# A helical minibinder against the toxin CcdB

The target was the toxin CcdB from Acetobacteraceae, a member of a family known for poisoning DNA gyrase. Its site combined a short strand, the loops around it and the end of a helix, presenting hydrophobic side chains alongside exposed backbone. The binder was a helical protein of 77 residues. All structures and binding outcomes described here were computed rather than measured.

Target sequence: MPQFAIYRNPGRNRGIPFVVQIQSNRLERSVGRVVMPLVRRSGSALPDHPLTPHLHVEEEDVFANPLDLATVPATRLGAAFGILGKHDQGKIIRALGELVSKA

Starting binder: MSEKELIEDIISLFKRVEKAFQFIGEKAPPKRREFVSLFYESVKRNFSKVYYEDGDPKLARSYLEQILEILLTELNN

Predicted structure:
């Protein structure tokens, strides 16, 4: 179960095209997966903030929203189509650290 | 696991998550405290949806366990 795997959002919210698995491999046998939504940006001049990092995924500009971590049954996610690159993983880790302290 | 044991485990996990958020909120600088509160409220809302609306206590337990791991990992490790 690859941490930072990217999935198409299984729901119908067209403003959230993707989700990223945040769950560590230590909990890979769990019935659910904690995911972070990647929210579509609509041509905004919104600055790249550490709490809502900007990413580029599948030709789309999105931001990660760590304030809305959800769970999805593992059986409903489908196949991941990629894994975040190391730079983007760092942005996600930094966003979580900004919320809860790095230490 | 019996239904009773599952509910007791959920209560225990919820208490641990609550304590973790309290600790984070006490340590957070003023600029971050609002975001910590928003994050905790989101976790409570998502838990309630899964537990009460979806009626899926096993998934709700899974959520709490994974949130707790995230909080503990970011706090100490």
């Amino acid at each position: 179960m690859p941490q930072f795997a990217i999935y198409r959002n299984p729901g119908r919210n067209r403003g959230i095209p993707f989700v990223v698995q945040i769950q560590s491999n230590r909990l890979e046998r769990s019935v659910g997966r904690v995911v972070m939504p990647l929210v579509r940006r609509s041509g905004s001049a919104l600055p790249d903030h550490p709490l809502t990092p900007h990413l580029h995924v599948e030709e789309e500009d999105v931001f990660a929203n760590p304030l809305d971590l959800a769970t999805v049954p593992a059986t409903r996610l489908g196949a991941a189509f990629g894994i975040l690159g190391k730079h983007d993983q760092g942005k996600i880790i930094r966003a979580l650290g900004e919320l809860v302290s790095k230490a | 696991m019996s239904e009773k044991e599952l509910i007791e485990d959920i209560i225990s996990l919820f208490k641990r998550v609550e304590k973790a958020f309290q600790f984070i909120g006490e340590k957070a600088p003023p600029k971050r405290r609002e975001f910590v509160s928003l994050f905790y409220e989101s976790v409570k809302r998502n838990f309630s949806k899964v537990y009460y609306e979806d009626g899926d206590p096993k998934l709700a337990r899974s959520y709490l366990e994974q949130i707790l791991e995230i909080l503990l990992t970011e706090l100490n490790n």

## Helix 3 along the target's strand and loops

The first variant was Y63N+E69Y+E74K. Binder Y63 had lain against target V34, A70 and T71 and hydrogen-bonded to the L69 backbone. Binder E69 had bonded to target S24 and R26, and binder E74 had rested on L96 and V100. With these swapped in, the design ended up a far weaker predicted binder. No reliable pose emerged, so the losses of a ring and a salt bridge could not be weighed separately.

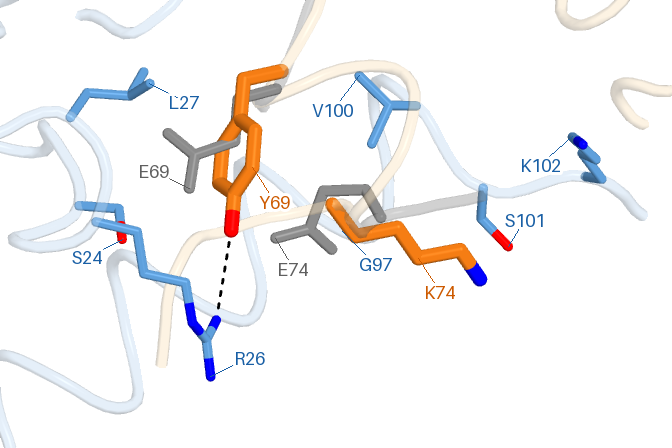
E69Y and E74K near target S24, R26, L27 and V100, with old side chains gray, new ones orange and target residues blue. Throughout, dashed lines are the polar contacts of just the one model drawn; the description keeps to bonds found in a majority of the models.

In K58A+S62I+Y63F, binder K58 had only grazed target V31, while S62 had hydrogen-bonded to target S30 and the G32 backbone, and Y63 to the L69 backbone. Honestly, the mutant looked like a large step backward in the prediction. I62 touched S30 and F63 kept the ring's packing, but those hydrogen bonds were gone. Stripping hydroxyls from beside polar backbone was a plausible cause, though neither was tested alone.

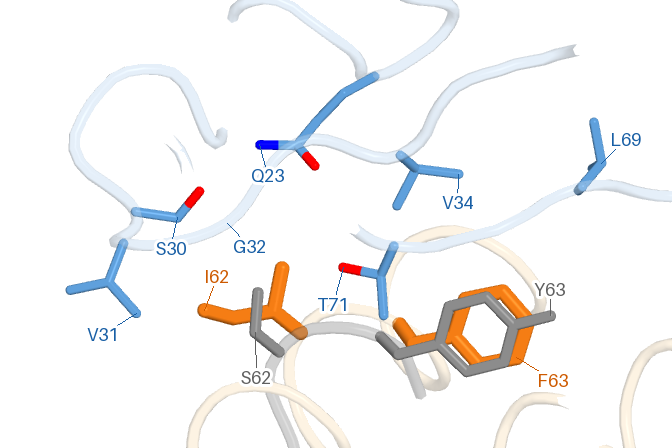
Y63F and S62I near target S30, G32, V34, L69 and T71.

L59F changed a binder leucine nestled against target V31, T71 and P73. It seemed to leave predicted affinity far lower. The complex could not be modelled with confidence, suggesting that this niche could not accommodate a rigid aromatic ring.

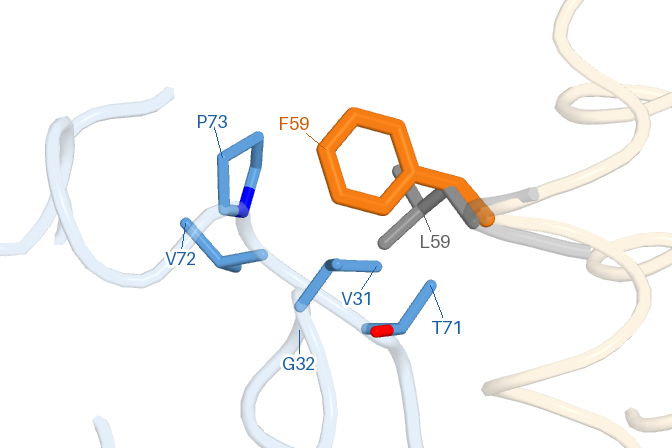
L59F beside target V31, T71 and P73.

## Helices 2 and 3 at the hydrophobic patch

R32A+I67V+L71F altered binder R32, which had leaned on target E98 and bonded to its backbone, I67, which had contacted target L69, and L71, which had brushed V100. Against the best design so far, the variant was predicted to bind far more weakly. It had no dependable pose, and either the missing arginine or the reshaped hydrophobic surface might have been responsible.

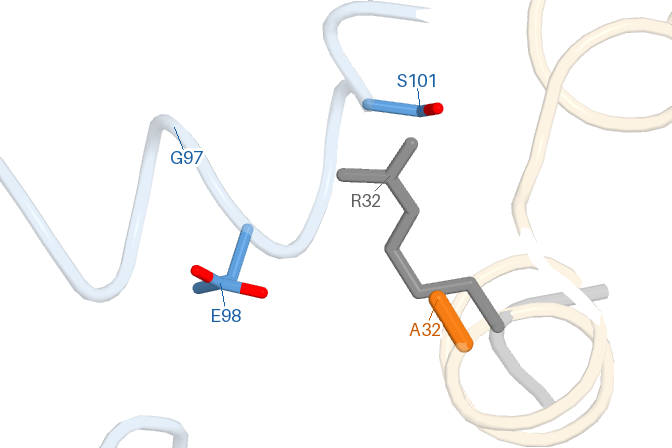
R32A near target G97, E98 and S101.

In F39I+K58Y+Q66S, binder F39 had covered target L69, L99 and V100, K58 had skimmed V31, and Q66 had hydrogen-bonded to Q23, S30 and nearby backbone. Where these mutations were made, predicted affinity slipped. I39 reached only L67 and L99, Y58 still hardly met the target, and S66 kept the bond to Q23 but lost the others. Poorer coverage of the patch was one possible explanation.

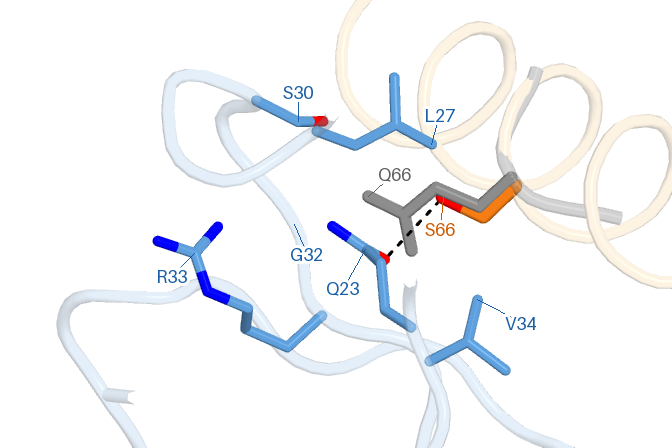
Q66S among target Q23, L27, S30 and V34.

F39L then changed that same phenylalanine alone, over target L69, L99 and V100. The expected effect on affinity was detrimental. L39 contacted L67 and L69, leaving binder F35 to pick up L99. As with isoleucine, the smaller side chain apparently spanned the patch less well than the ring.

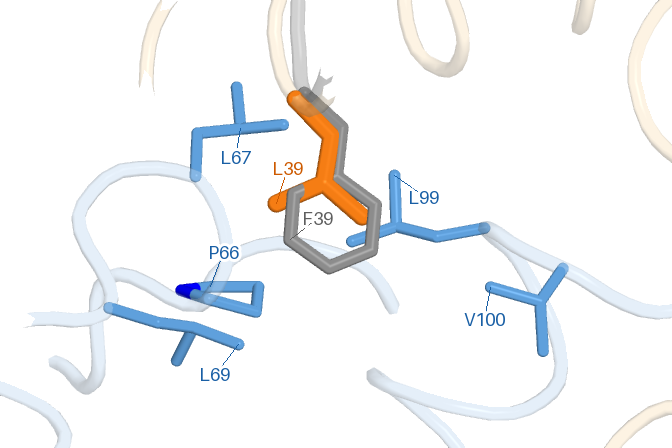
L39 replacing F39 near target L67, L69, L99 and V100.

N46I+L59F+E69Y replaced binder N46, a hydrogen-bond partner of the target L69 backbone, along with L59 by target P73 and E69 by R26. Swapping these in gave a far weaker binder in the model. No convincing pose was found. L59F had done as much alone, so this said little about the other two mutations.

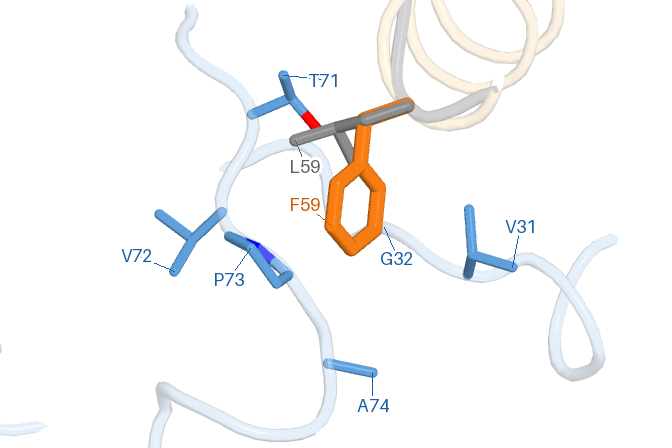
L59F near target V31, T71 and P73, with the variant laid onto the earlier design's pose.

F39D+L59V+E74H changed the binder residues lying on the target's L69 patch, its P73 niche and its L96/V100 surface, respectively. Frankly, the prediction looked like a major setback. The pose was unreliable. A carboxylate among leucines would be costly to bury, although the other mutations could have contributed.

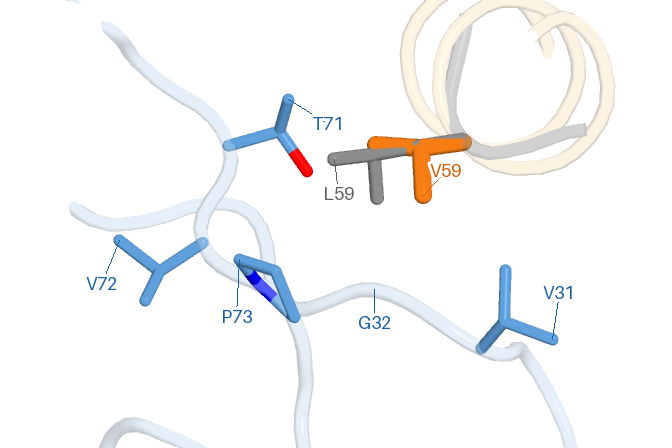
L59V near target V31, T71 and P73, with the variant superposed on the earlier design's pose.

## Helix 2 beside the target's L67–T71 stretch

In I24F+S42K+N46R, binder I24 had touched target V100, and S42 and N46 had bonded to the backbone of target L67 and L69. The combination appeared to leave computed affinity lower. F24 additionally reached K102, K42 lay on L67, and R46 formed a salt bridge with D68. However, both backbone bonds disappeared, as did some helix 3 packing, so the bulkier residues may have unsettled the fit.

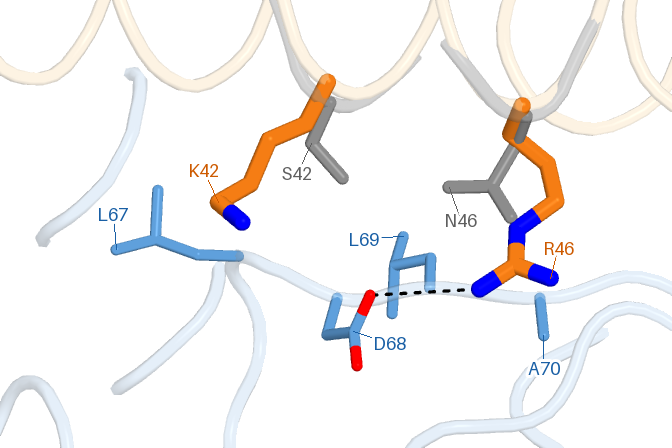
N46R and S42K along target L67, D68, L69 and A70.

N46E alone replaced the binder asparagine that had bonded to the target L69 backbone. Set against the best design so far, this variant was predicted to bind tighter, and it was carried forward. E46 packed against A70 and hydrogen-bonded to the T71 backbone. Its extra reach probably let the carboxylate accept a bond from an exposed amide on the strand.

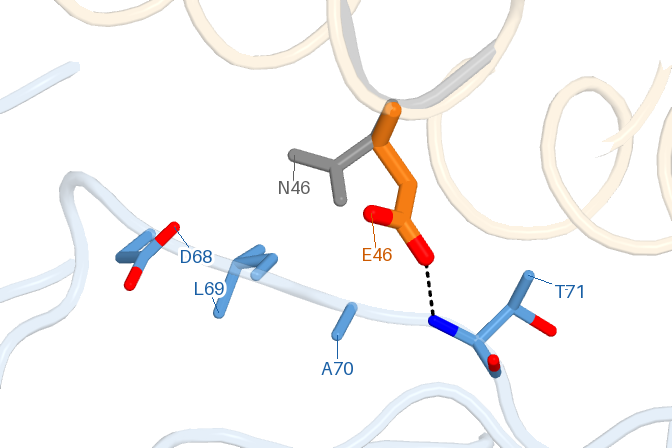
N46E beside target D68, L69, A70 and T71.

## Helix 3 and the target's helix end

E74T shortened a binder residue that now lay against target G97 and V100. With this mutation, predicted affinity was roughly preserved, and the best design so far stood. T74 still touched V100, suggesting that a little nonpolar contact sufficed and the charge was dispensable.

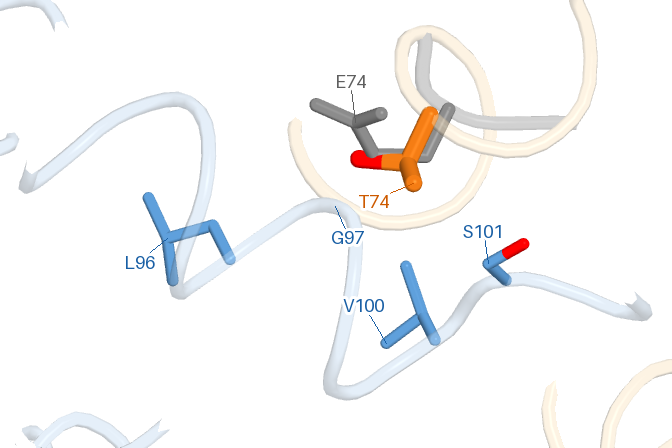
E74T near target L96, G97 and V100.

A28I+Q66G+E74T paired that mutation with two others. Binder A28, in a loop, had made no stable contact, while Q66 had bonded to target Q23 and the S24 backbone and packed against L27 and V34. The computed effect on affinity was beneficial, and all three were kept.

I28 and G66 only brushed the target, but T74 met L96 and V100, and binder I70 gained V34 and L96. Removing the glutamine may have let helix 3 settle differently. Yet serine at 66 had been part of a weaker variant, so shrinking it was no guarantee. Since E74T alone had been neutral, the gain presumably needed at least one of its companions.

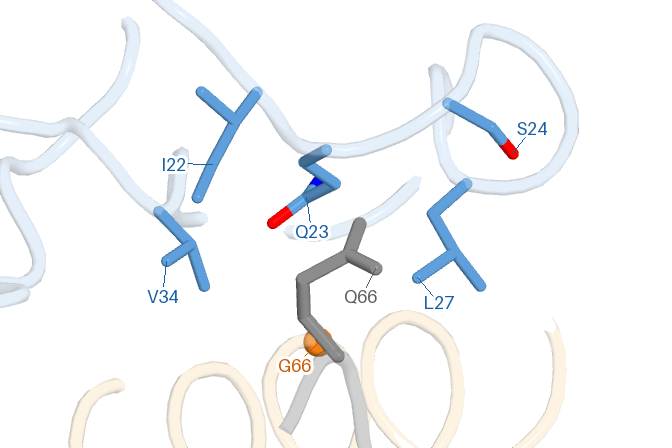
Q66G facing target Q23, S24, L27 and V34.

F39Q+V50S+I70F changed binder F39, then on target L67, L69, L99 and V100, V50, at the fringe of T71, and I70, on I22, V34 and L96. With these in place, the design became a much weaker predicted binder. No trustworthy pose resulted. A polar amide on the patch and crowding at position 70 were both reasonable suspects.

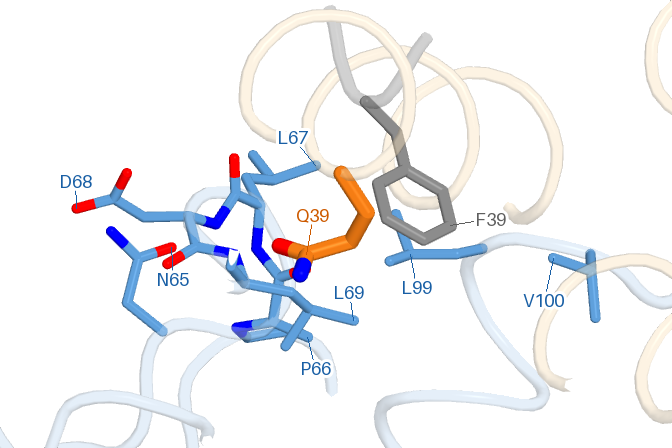
F39Q near target L67, L69, L99 and V100, with the variant overlaid on the earlier design's pose.

## The rim and center of the interface

In R32K+F35W+E65R, binder R32 had salt-bridged target E98 and bonded to the S101 and K102 backbone, F35 had rested on L51, and E65 on L27. Honestly, the modelled result looked like a wash, and nothing was adopted. K32 kept the salt bridge, W35 stayed on L51, and R65 scarcely reached L27. Retaining the positive charge and an aromatic ring probably preserved what mattered.

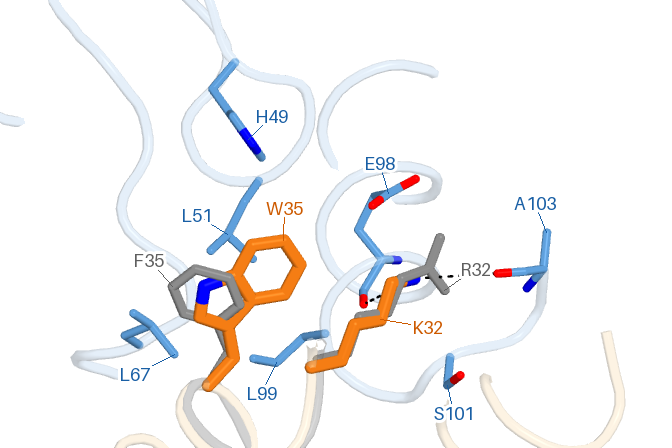
R32K and F35W near target L51, E98 and S101.

K58A trimmed a binder lysine that had just skirted target V31. It seemed to leave predicted affinity about where it was, and was not kept. Alanine was similarly peripheral, and binder E69 lost its bond to target S24 without evident cost. This pointed toward S62I or Y63F as the trouble in the earlier variant containing K58A.

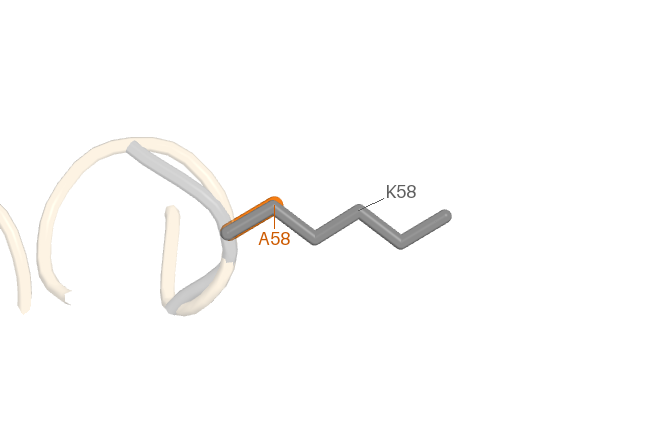
K58A, with no target residue close enough to be drawn.

F39Y+E46Y+I70R replaced binder F39 on the leucine patch, E46 at the target T71 backbone, and I70 against I22, V34 and L96. Compared with the best design so far, predicted binding was far weaker. The model gave no credible pose. Arginine would be poorly solvated among those hydrophobic residues, but the two tyrosines could not be cleared.

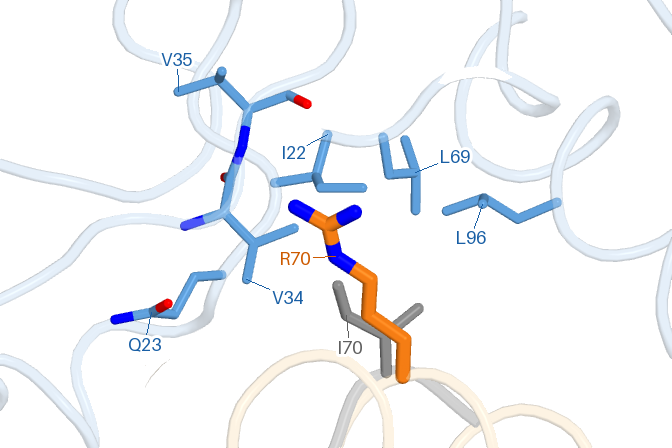
I70R near target I22, V34, L69 and L96, with the variant placed on the earlier design's pose.

In I28L+Y63D+I70E, binder I28 had lightly touched target V100 and S101, Y63 had lain along L69, A70 and T71, and I70 had occupied its hydrophobic spot by V34. Where these were introduced, computed affinity fell steeply. The binder could not be confidently placed, perhaps because two acids now faced largely nonpolar surface.

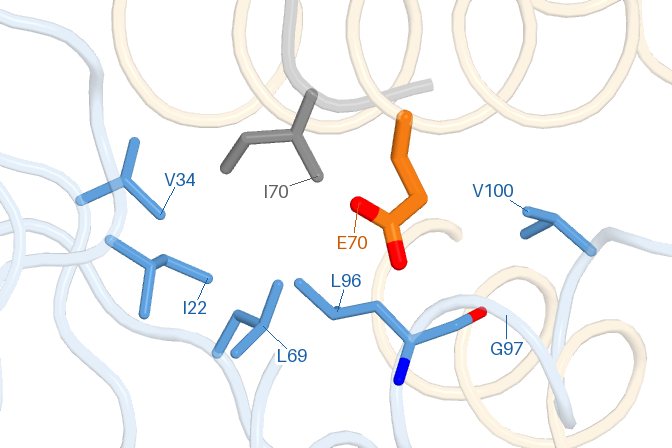
I70E near target I22, V34 and L96, with the variant laid onto the earlier design's pose.

## Helices 1 and 2 near target L67, L99 and V100

K19E+V36S+S42G changed binder K19, which had no lasting target contact, V36, which had grazed target L99, and S42, which had bonded to the L67 backbone. The predicted effect on affinity was favorable, and all three were carried forward. S36 gained a hydrogen bond to the L99 backbone, G42 barely met L67, and E19 stayed out of contact. The new bond or the extra room at 42 may have helped, but neither was isolated.

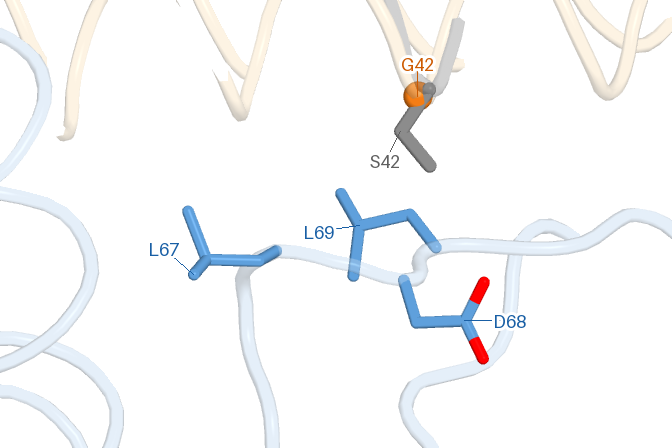
S42G beside target L67, D68 and L69.

I24K replaced the binder isoleucine that had packed against target V100. Swapping it in left a far weaker predicted binder. K24 made no consistent contact, binder R32 lost its packing and backbone bond at target E98, and F39 lost L67, despite a few gains elsewhere. Exchanging a hydrophobic support for a charge apparently shifted the interface.

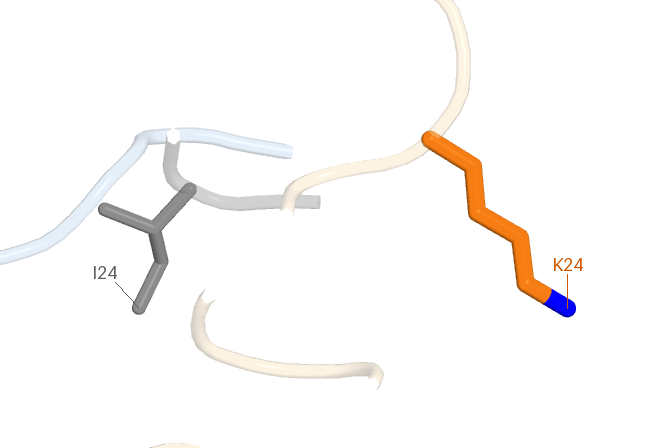
I24K, with the old binder laid onto the new pose and no target residue near enough to be drawn.

## The resulting complex

The best design overall carried K19E+A28I+V36S+S42G+N46E+Q66G+E74T. It was predicted to bind far better than the starting design, with a confidently modelled interface.

Final binder: MSEKELIEDIISLFKRVEEAFQFIGEKIPPKRREFSSLFYEGVKREFSKVYYEDGDPKLARSYLEGILEILLTTLNN

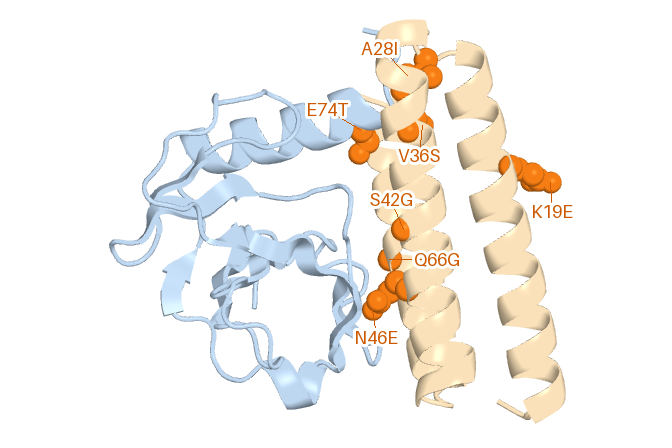
The whole final complex, with the target pale blue, the binder pale orange and side chains that differ from the start as orange spheres.

## What this target wants from a binder

The predictions favored a closely fitted hydrophobic center. That meant phenylalanine at binder 39 over target L67, L69 and L99, leucine at 59 against T71 and P73, and isoleucine at 24 against V100. Single mutations supported each choice. Isoleucine at 70, against target I22, V34 and L96, also appeared important, though it was changed only in combinations.

Around that center, the predictions favored polar groups that met target backbone. The clearest was binder E46 at T71, with less direct support for Y63 at L69, S62 at G32 and S36 at L99. A positive residue at binder 32 complemented target E98, and E69 paired with R26. Glycines at binder 42 and 66 and isoleucine at 28 came with predicted gains, but never alone, while positions 35, 58, 65 and 74 tolerated some change.

The predictions argued against a ring at binder 59, a smaller side chain at 39 and lysine at 24. Less directly, they also disfavored charges in the hydrophobic center and removing the hydroxyls at 62 and 63 together.